An aspartate on a helix of the target, a bacterial metal-binding protein, anchored the starting nanobody's CDR2, with a hydrophobic patch beside it and more acidic residues around the rim. The structures and binding outcomes here were all computed, with no measured affinities behind them.

Target sequence: MDTSNPNGRSDDGKLPTVDPVSSDQPEIHGHEVMRMMVESGQAYDADSLQTAVIERFGVTARFCTCSASGMTAAELVVFLDQRGKLTPTDGGFTTTPDKICDH

Starting nanobody: QVQLQESGGGLVQSGGSLRLSCAASRNISSLISMGWYRQAPGNQRELVASILSSGLIHYVDSVKGRFTISRDIAENTVYLQMNSLNPEDTAVYYCKGARLLPDGSETYWGKGTQVTVSS

Numbering runs sequentially along each chain, not by an antibody scheme. Mutated residues are always the binder's, and the partners they touch are the target's.

The first candidate changed Leu52 to Gln and Ser53 to Ala in CDR2. Leu52 had rested against Asp81, Leu86, Pro88 and Phe93, while Ser53 hydrogen-bonded to Asp81 and Gln82. Predicted binding was about unchanged, so the start remained the current lead. Gln52 kept only Phe93 and Ala53 just grazed Asp81; the contacts did not explain why this cost so little.

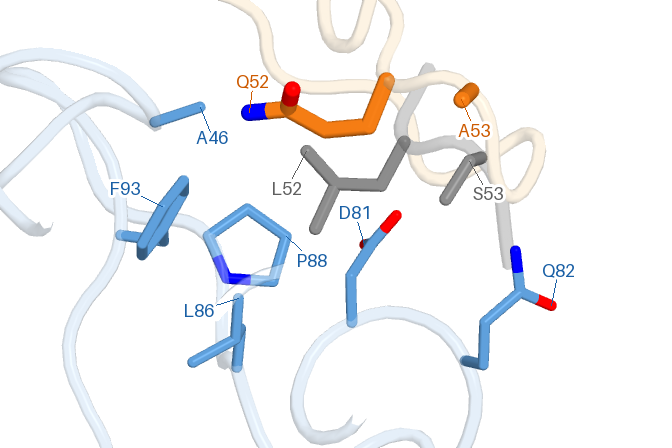
Leu52 to Gln and Ser53 to Ala near target Asp81, Gln82 and Phe93, with old side chains gray, new ones orange and target residues blue. Each close-up shows one of several predicted models, with close polar atoms joined by dashes; the text follows the consensus of the predictions, so the two can differ.

Next came Ser54 to Asn and His58 to Met. Ser54 had hydrogen-bonded to Asp81, and His58 lay along Pro88 and Thr89 while bonding to Asp90. The result was a predicted loss. No reliable binding mode emerged, perhaps because both polar attachments were disturbed at once.

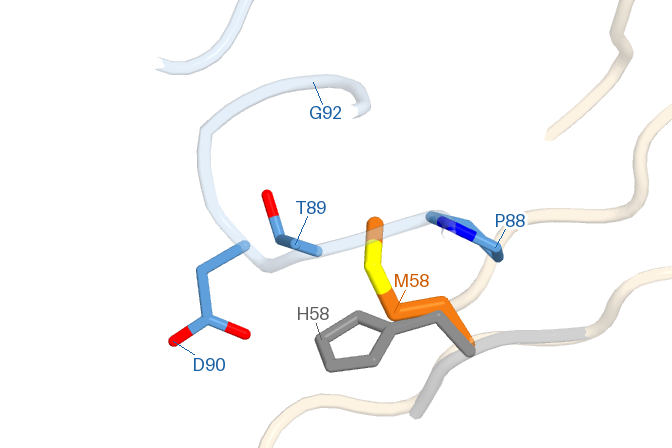
His58 to Met, overlaid on the earlier pose, near target Pro88, Thr89 and Asp90.

Ser53 to Arg was paired with Leu100 to Glu, replacing the serine bonded to Asp81 and Gln82 and a CDR3 leucine touching Ala46, Gln50, Ala74 and Val77. A predicted loss followed, and the binder's placement became uncertain. A carboxylate may have suited that largely nonpolar helical surface poorly, though Arg53 could also have been responsible.

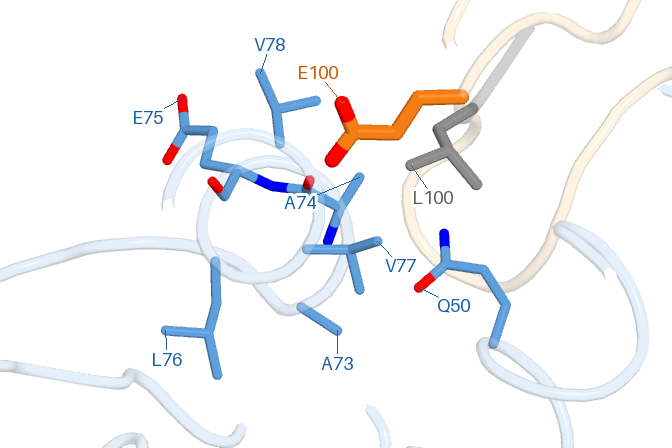
Leu100 to Glu, overlaid on the earlier pose, near target Gln50, Ala74 and Val77.

Another candidate combined Ile32 to Met, at a CDR1 contact with Val78 and Asp81, and Ser54 to Arg, at a hydrogen bond to Asp81. It gave a predicted loss, with no dependable pose. Arginine complements aspartate in charge, but may have been too long for a spot where serine sat close.

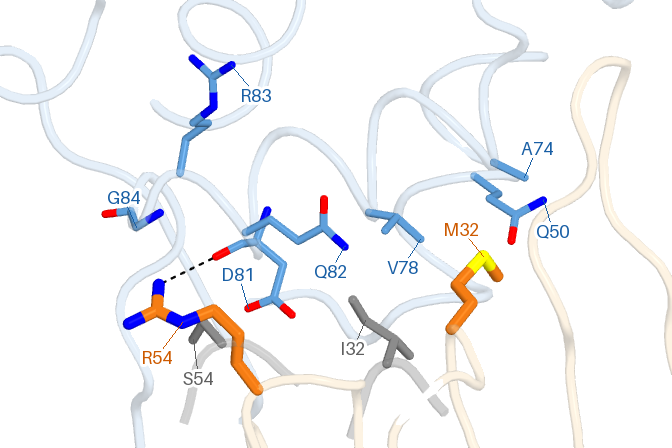
Ile32 to Met and Ser54 to Arg near target Val78, Asp81 and Gln82.

Leu52 to Lys came with Leu101 to Lys. Leu52 had covered the patch around Phe93, and Leu101 in CDR3 bonded to Gln50 through its backbone. The prediction was a loss. The complex could not be modelled with confidence, possibly because a charge now faced the hydrophobic patch.

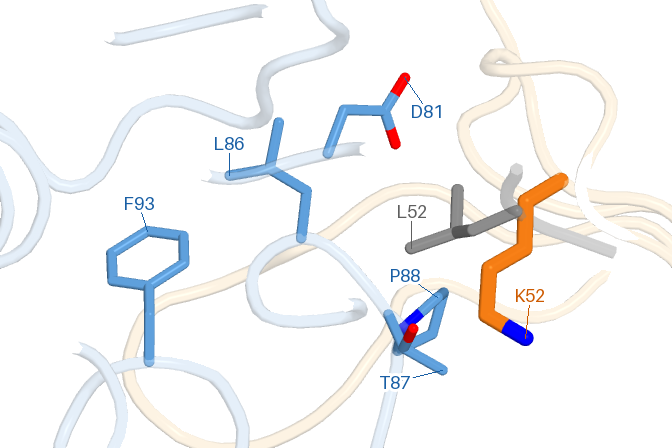
Leu52 to Lys near target Asp81, Leu86, Pro88 and Phe93.

Leu56 to Ala shortened a CDR2 side chain that leaned on Pro88. This brought a predicted gain and became the current lead. Alanine still reached Pro88, so the contacts offered no clear reason for the improvement.

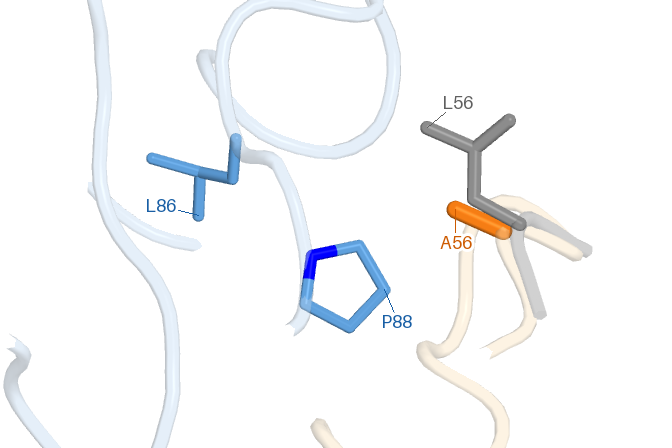
Leu56 to Ala beside target Leu86 and Pro88.

On that background, CDR3 received Pro102 to Leu and Thr107 to Ser. The proline had only brushed Gln50, and the threonine had no steady partner. The pair produced a predicted loss. Leu102 made a backbone hydrogen bond to Gln50, but binder Ser53 lost its bond to Gln82. Removing the proline may have loosened the loop.

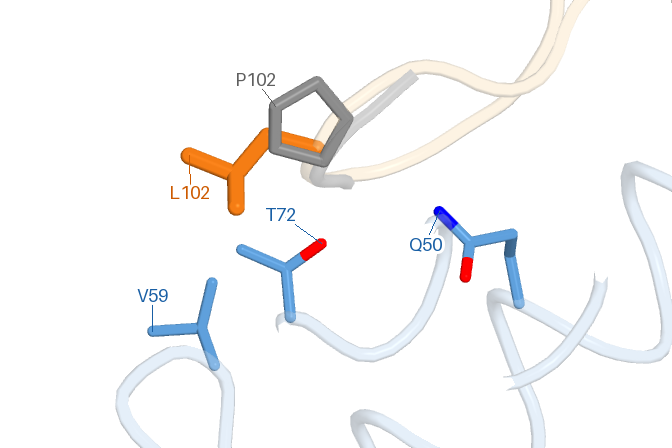
Pro102 to Leu near target Gln50, Val59 and Thr72.

Ala56 to Trp, at the Pro88 contact, was tested with Leu101 to Lys, at the backbone bond to Gln50. The predicted loss was large, and no trustworthy pose remained. The indole may have crowded the strand around Pro88, although Lys101 had also appeared in an earlier loss.

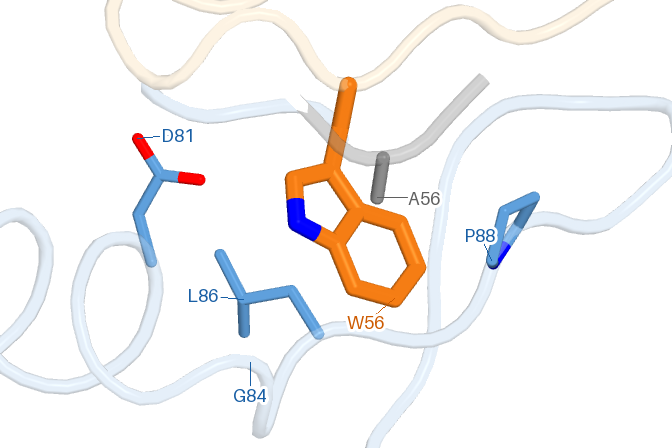
Ala56 to Trp near target Asp81, Leu86 and Pro88.

His58 to Arg replaced the ring that lay along Pro88 and Thr89 and hydrogen-bonded to Asp90. It registered as a predicted loss. Arginine kept the Pro88 and Thr89 contacts and formed a salt bridge with Asp90, but the bond to that residue's backbone disappeared. The ion pair probably did not repay the loss of histidine's closer fit.

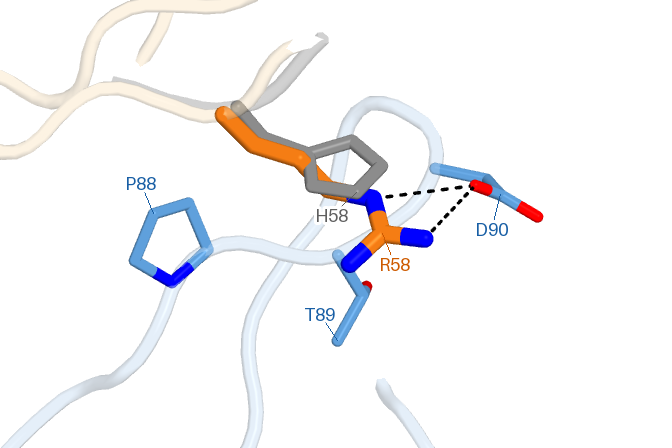
His58 to Arg beside target Pro88, Thr89 and Asp90.

Ala56 to Leu was then combined with Ala98 to Ser. Ala56 had touched Pro88, while Ala98 in CDR3 scarcely reached Ala46. A large predicted gain made this the current lead. The binder shifted, with Leu56 against Leu86 and Pro88 and Ser98 just reaching Asp47. Binder Leu47 and His58 picked up target Gly91, and binder Ile32 traded Asp81 for Ala46. Because Leu56 was a reversion, Ser98 alone separated this design from the start, suggesting that its hydroxyl favored the new seating.

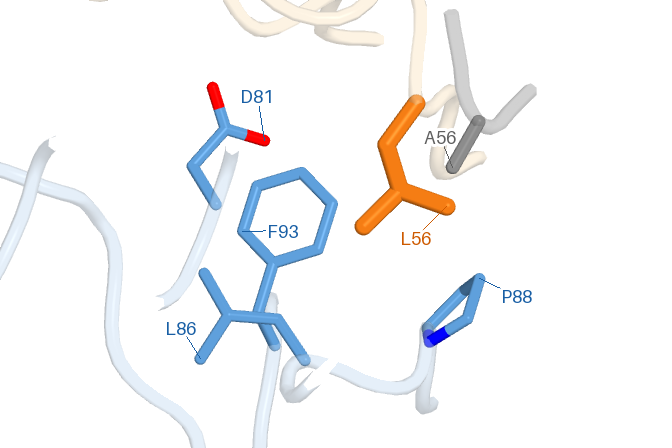
Ala56 to Leu near target Leu86, Pro88 and Phe93.

Ser33 to Leu enlarged a CDR1 residue in faint contact with Ala46. The outcome was a predicted loss. Leu33 reached Gly92, but the pose moved and several starting contacts returned, as though the bulk had pushed the binder back toward its old position.

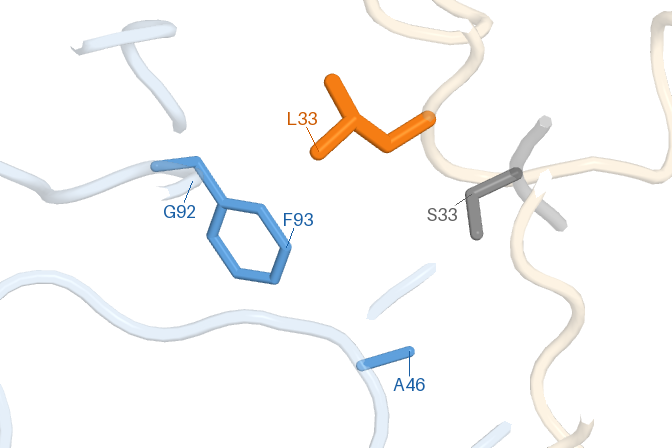
Ser33 to Leu near target Ala46, Gly92 and Phe93.

Ser33 to Arg put a charge at the same spot beside Ala46. Here the predicted loss was large. Arginine formed a salt bridge with Asp45 and touched Gly92, but binder Leu47 lost Gly91 and binder His58 lost Gly91 and Gly92. The long side chain may have pried the binder off that glycine-rich turn.

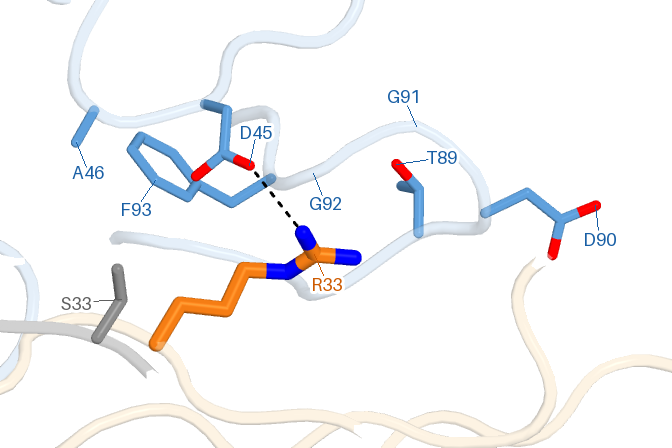
Ser33 to Arg near target Asp45, Gly91 and Gly92.

His58 to Val arrived with Ser105 to Phe. His58 now lay against Gly91, Gly92 and Phe93, and Ser105 in CDR3 only skimmed Asp47 and Gln50. The candidate showed a predicted gain, and both mutations were carried forward. Val58 sat on Pro88, Gly92 and Phe93. Phe105 spread across Ala46, Asp47, Gln50, Ala74, Val77 and Val78 and bonded to Gln50 through its backbone, taking over some of binder Leu100's surface. Extra nonpolar burial was a plausible cause, but neither mutation was tested alone.

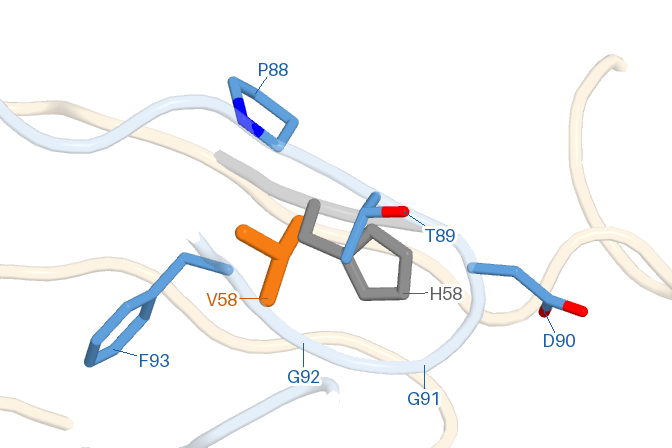
His58 to Val near target Pro88, Gly92 and Phe93.

Ile32 to Val and Ser33 to Arg altered neighbors that touched Val78 and, lightly, Ala46. Together they caused a large predicted loss. Val32 kept Val78 and Arg33 paired with Asp47, but binder Tyr37 lost its bond to Asp45 and binder Val58 left Pro88 and Phe93. Again, a new salt bridge seemed to come at the expense of fit nearby.

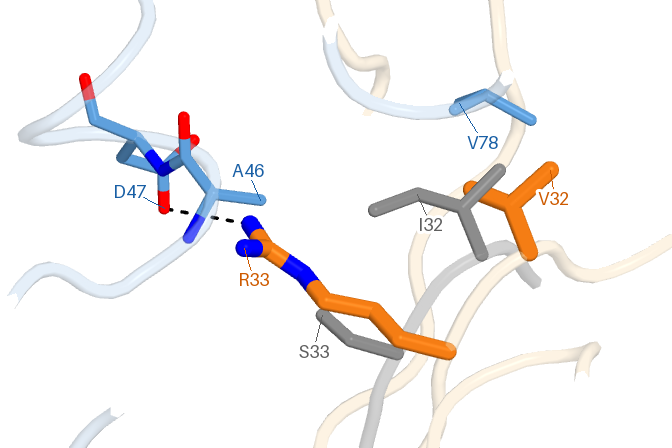
Ile32 to Val and Ser33 to Arg near target Ala46, Asp47 and Val78.

Ser53 to Tyr and Ser98 to Asn replaced serines that hydrogen-bonded to Gln82 and Asp47, respectively. The prediction was essentially level, and the current lead stayed. Tyr53 leaned on Gln82 with a backbone bond to Asp81, while Asn98 still bonded to Asp47, apparently doing the serine's job.

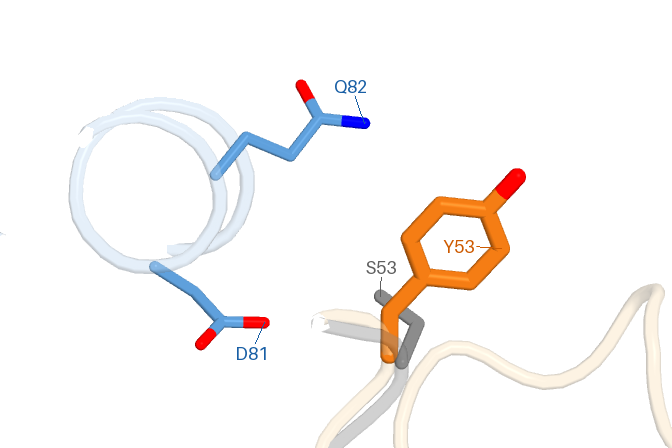
Ser53 to Tyr beside target Asp81 and Gln82.

Ser98 to Ala and Phe105 to Ser restored the starting residues at the Asp47 hydrogen bond and the broad helical contact. A large predicted loss resulted. The binder adopted a different pose, with Ala98 against Gln82 and Ser105 touching Arg83 and bonding to the Gln82 backbone. The two replaced residues had probably helped hold CDR3 in place, though their shares could not be separated.

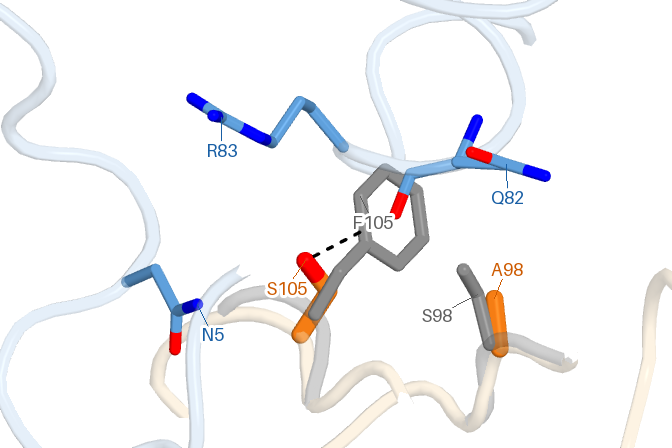
Ser98 to Ala and Phe105 to Ser, with the old binder overlaid on the new pose, near target Asn5, Gln82 and Arg83.

Ser33 to Val placed a branched, nonpolar side chain at the glancing Ala46 contact. This gave a predicted loss. Valine still hardly touched Ala46, and binder Ser98 lost its bond to Asp47, suggesting that even modest bulk here disturbed the surroundings.

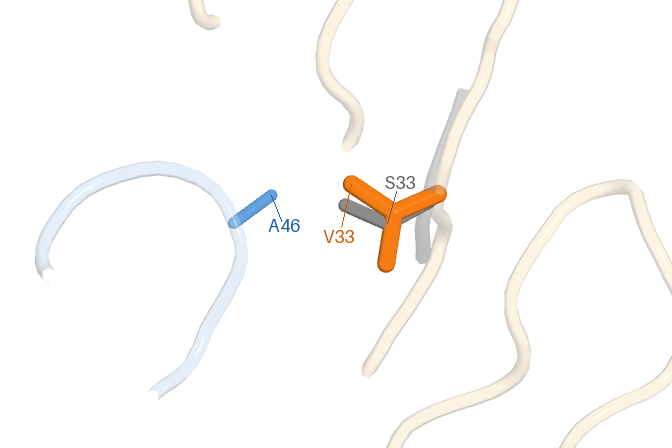
Ser33 to Val beside target Ala46.

Leu52 to Ile moved the branch point of a side chain resting on Asp81 and Phe93. The predicted loss was large. Isoleucine kept Asp81 but no longer reached Phe93. Since Gln52 had retained Phe93 in an earlier, neutral candidate, reach and shape may have mattered more than hydrophobicity.

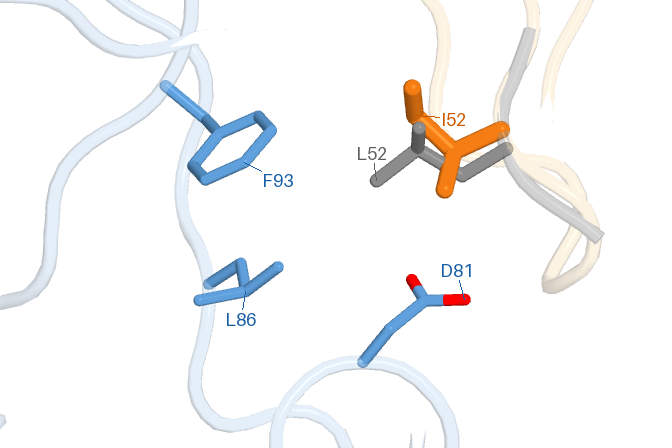
Leu52 to Ile near target Asp81, Leu86 and Phe93.

The best design overall carried His58 to Val, Ala98 to Ser and Ser105 to Phe, a large predicted gain over the start with a confidently modelled interface.

Final sequence: QVQLQESGGGLVQSGGSLRLSCAASRNISSLISMGWYRQAPGNQRELVASILSSGLIVYVDSVKGRFTISRDIAENTVYLQMNSLNPEDTAVYYCKGSRLLPDGFETYWGKGTQVTVSS

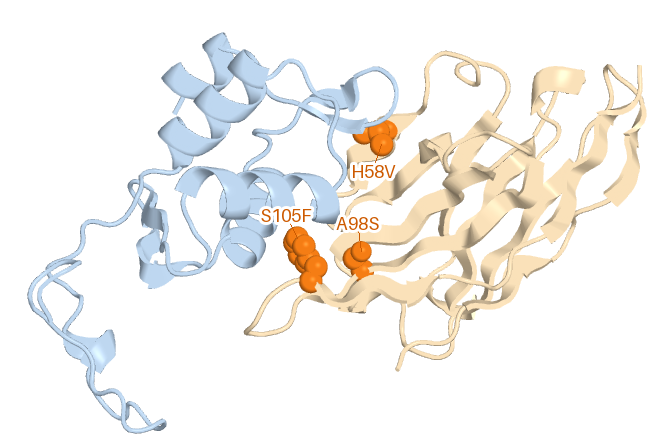
The final complex, with the target pale blue, the binder pale orange and side chains that differ from the start as orange spheres.

For this target, the predictions favored covering two largely nonpolar surfaces: the helical face around Ala74 and Val78, using binder Phe105, Leu100 and Ile32, and the patch around Pro88 and Phe93, using binder Leu52, Leu56 and Val58. Around these, they favored polar partners for the target's acids. In the final model, binder Ser54 met Asp81, Tyr37 met Asp45, Lys96 bridged Asp45 and Asp47, and a small hydrogen-bonding residue at 98 met Asp47. Binder position 53 appeared more forgiving.

The predictions argued against enlarging binder Ser33, putting isoleucine at 52 and, less certainly, placing charges at 52 or 100. Adding arginine to chase the acidic rim was also disfavored, since every candidate that gained a salt bridge that way showed a predicted loss.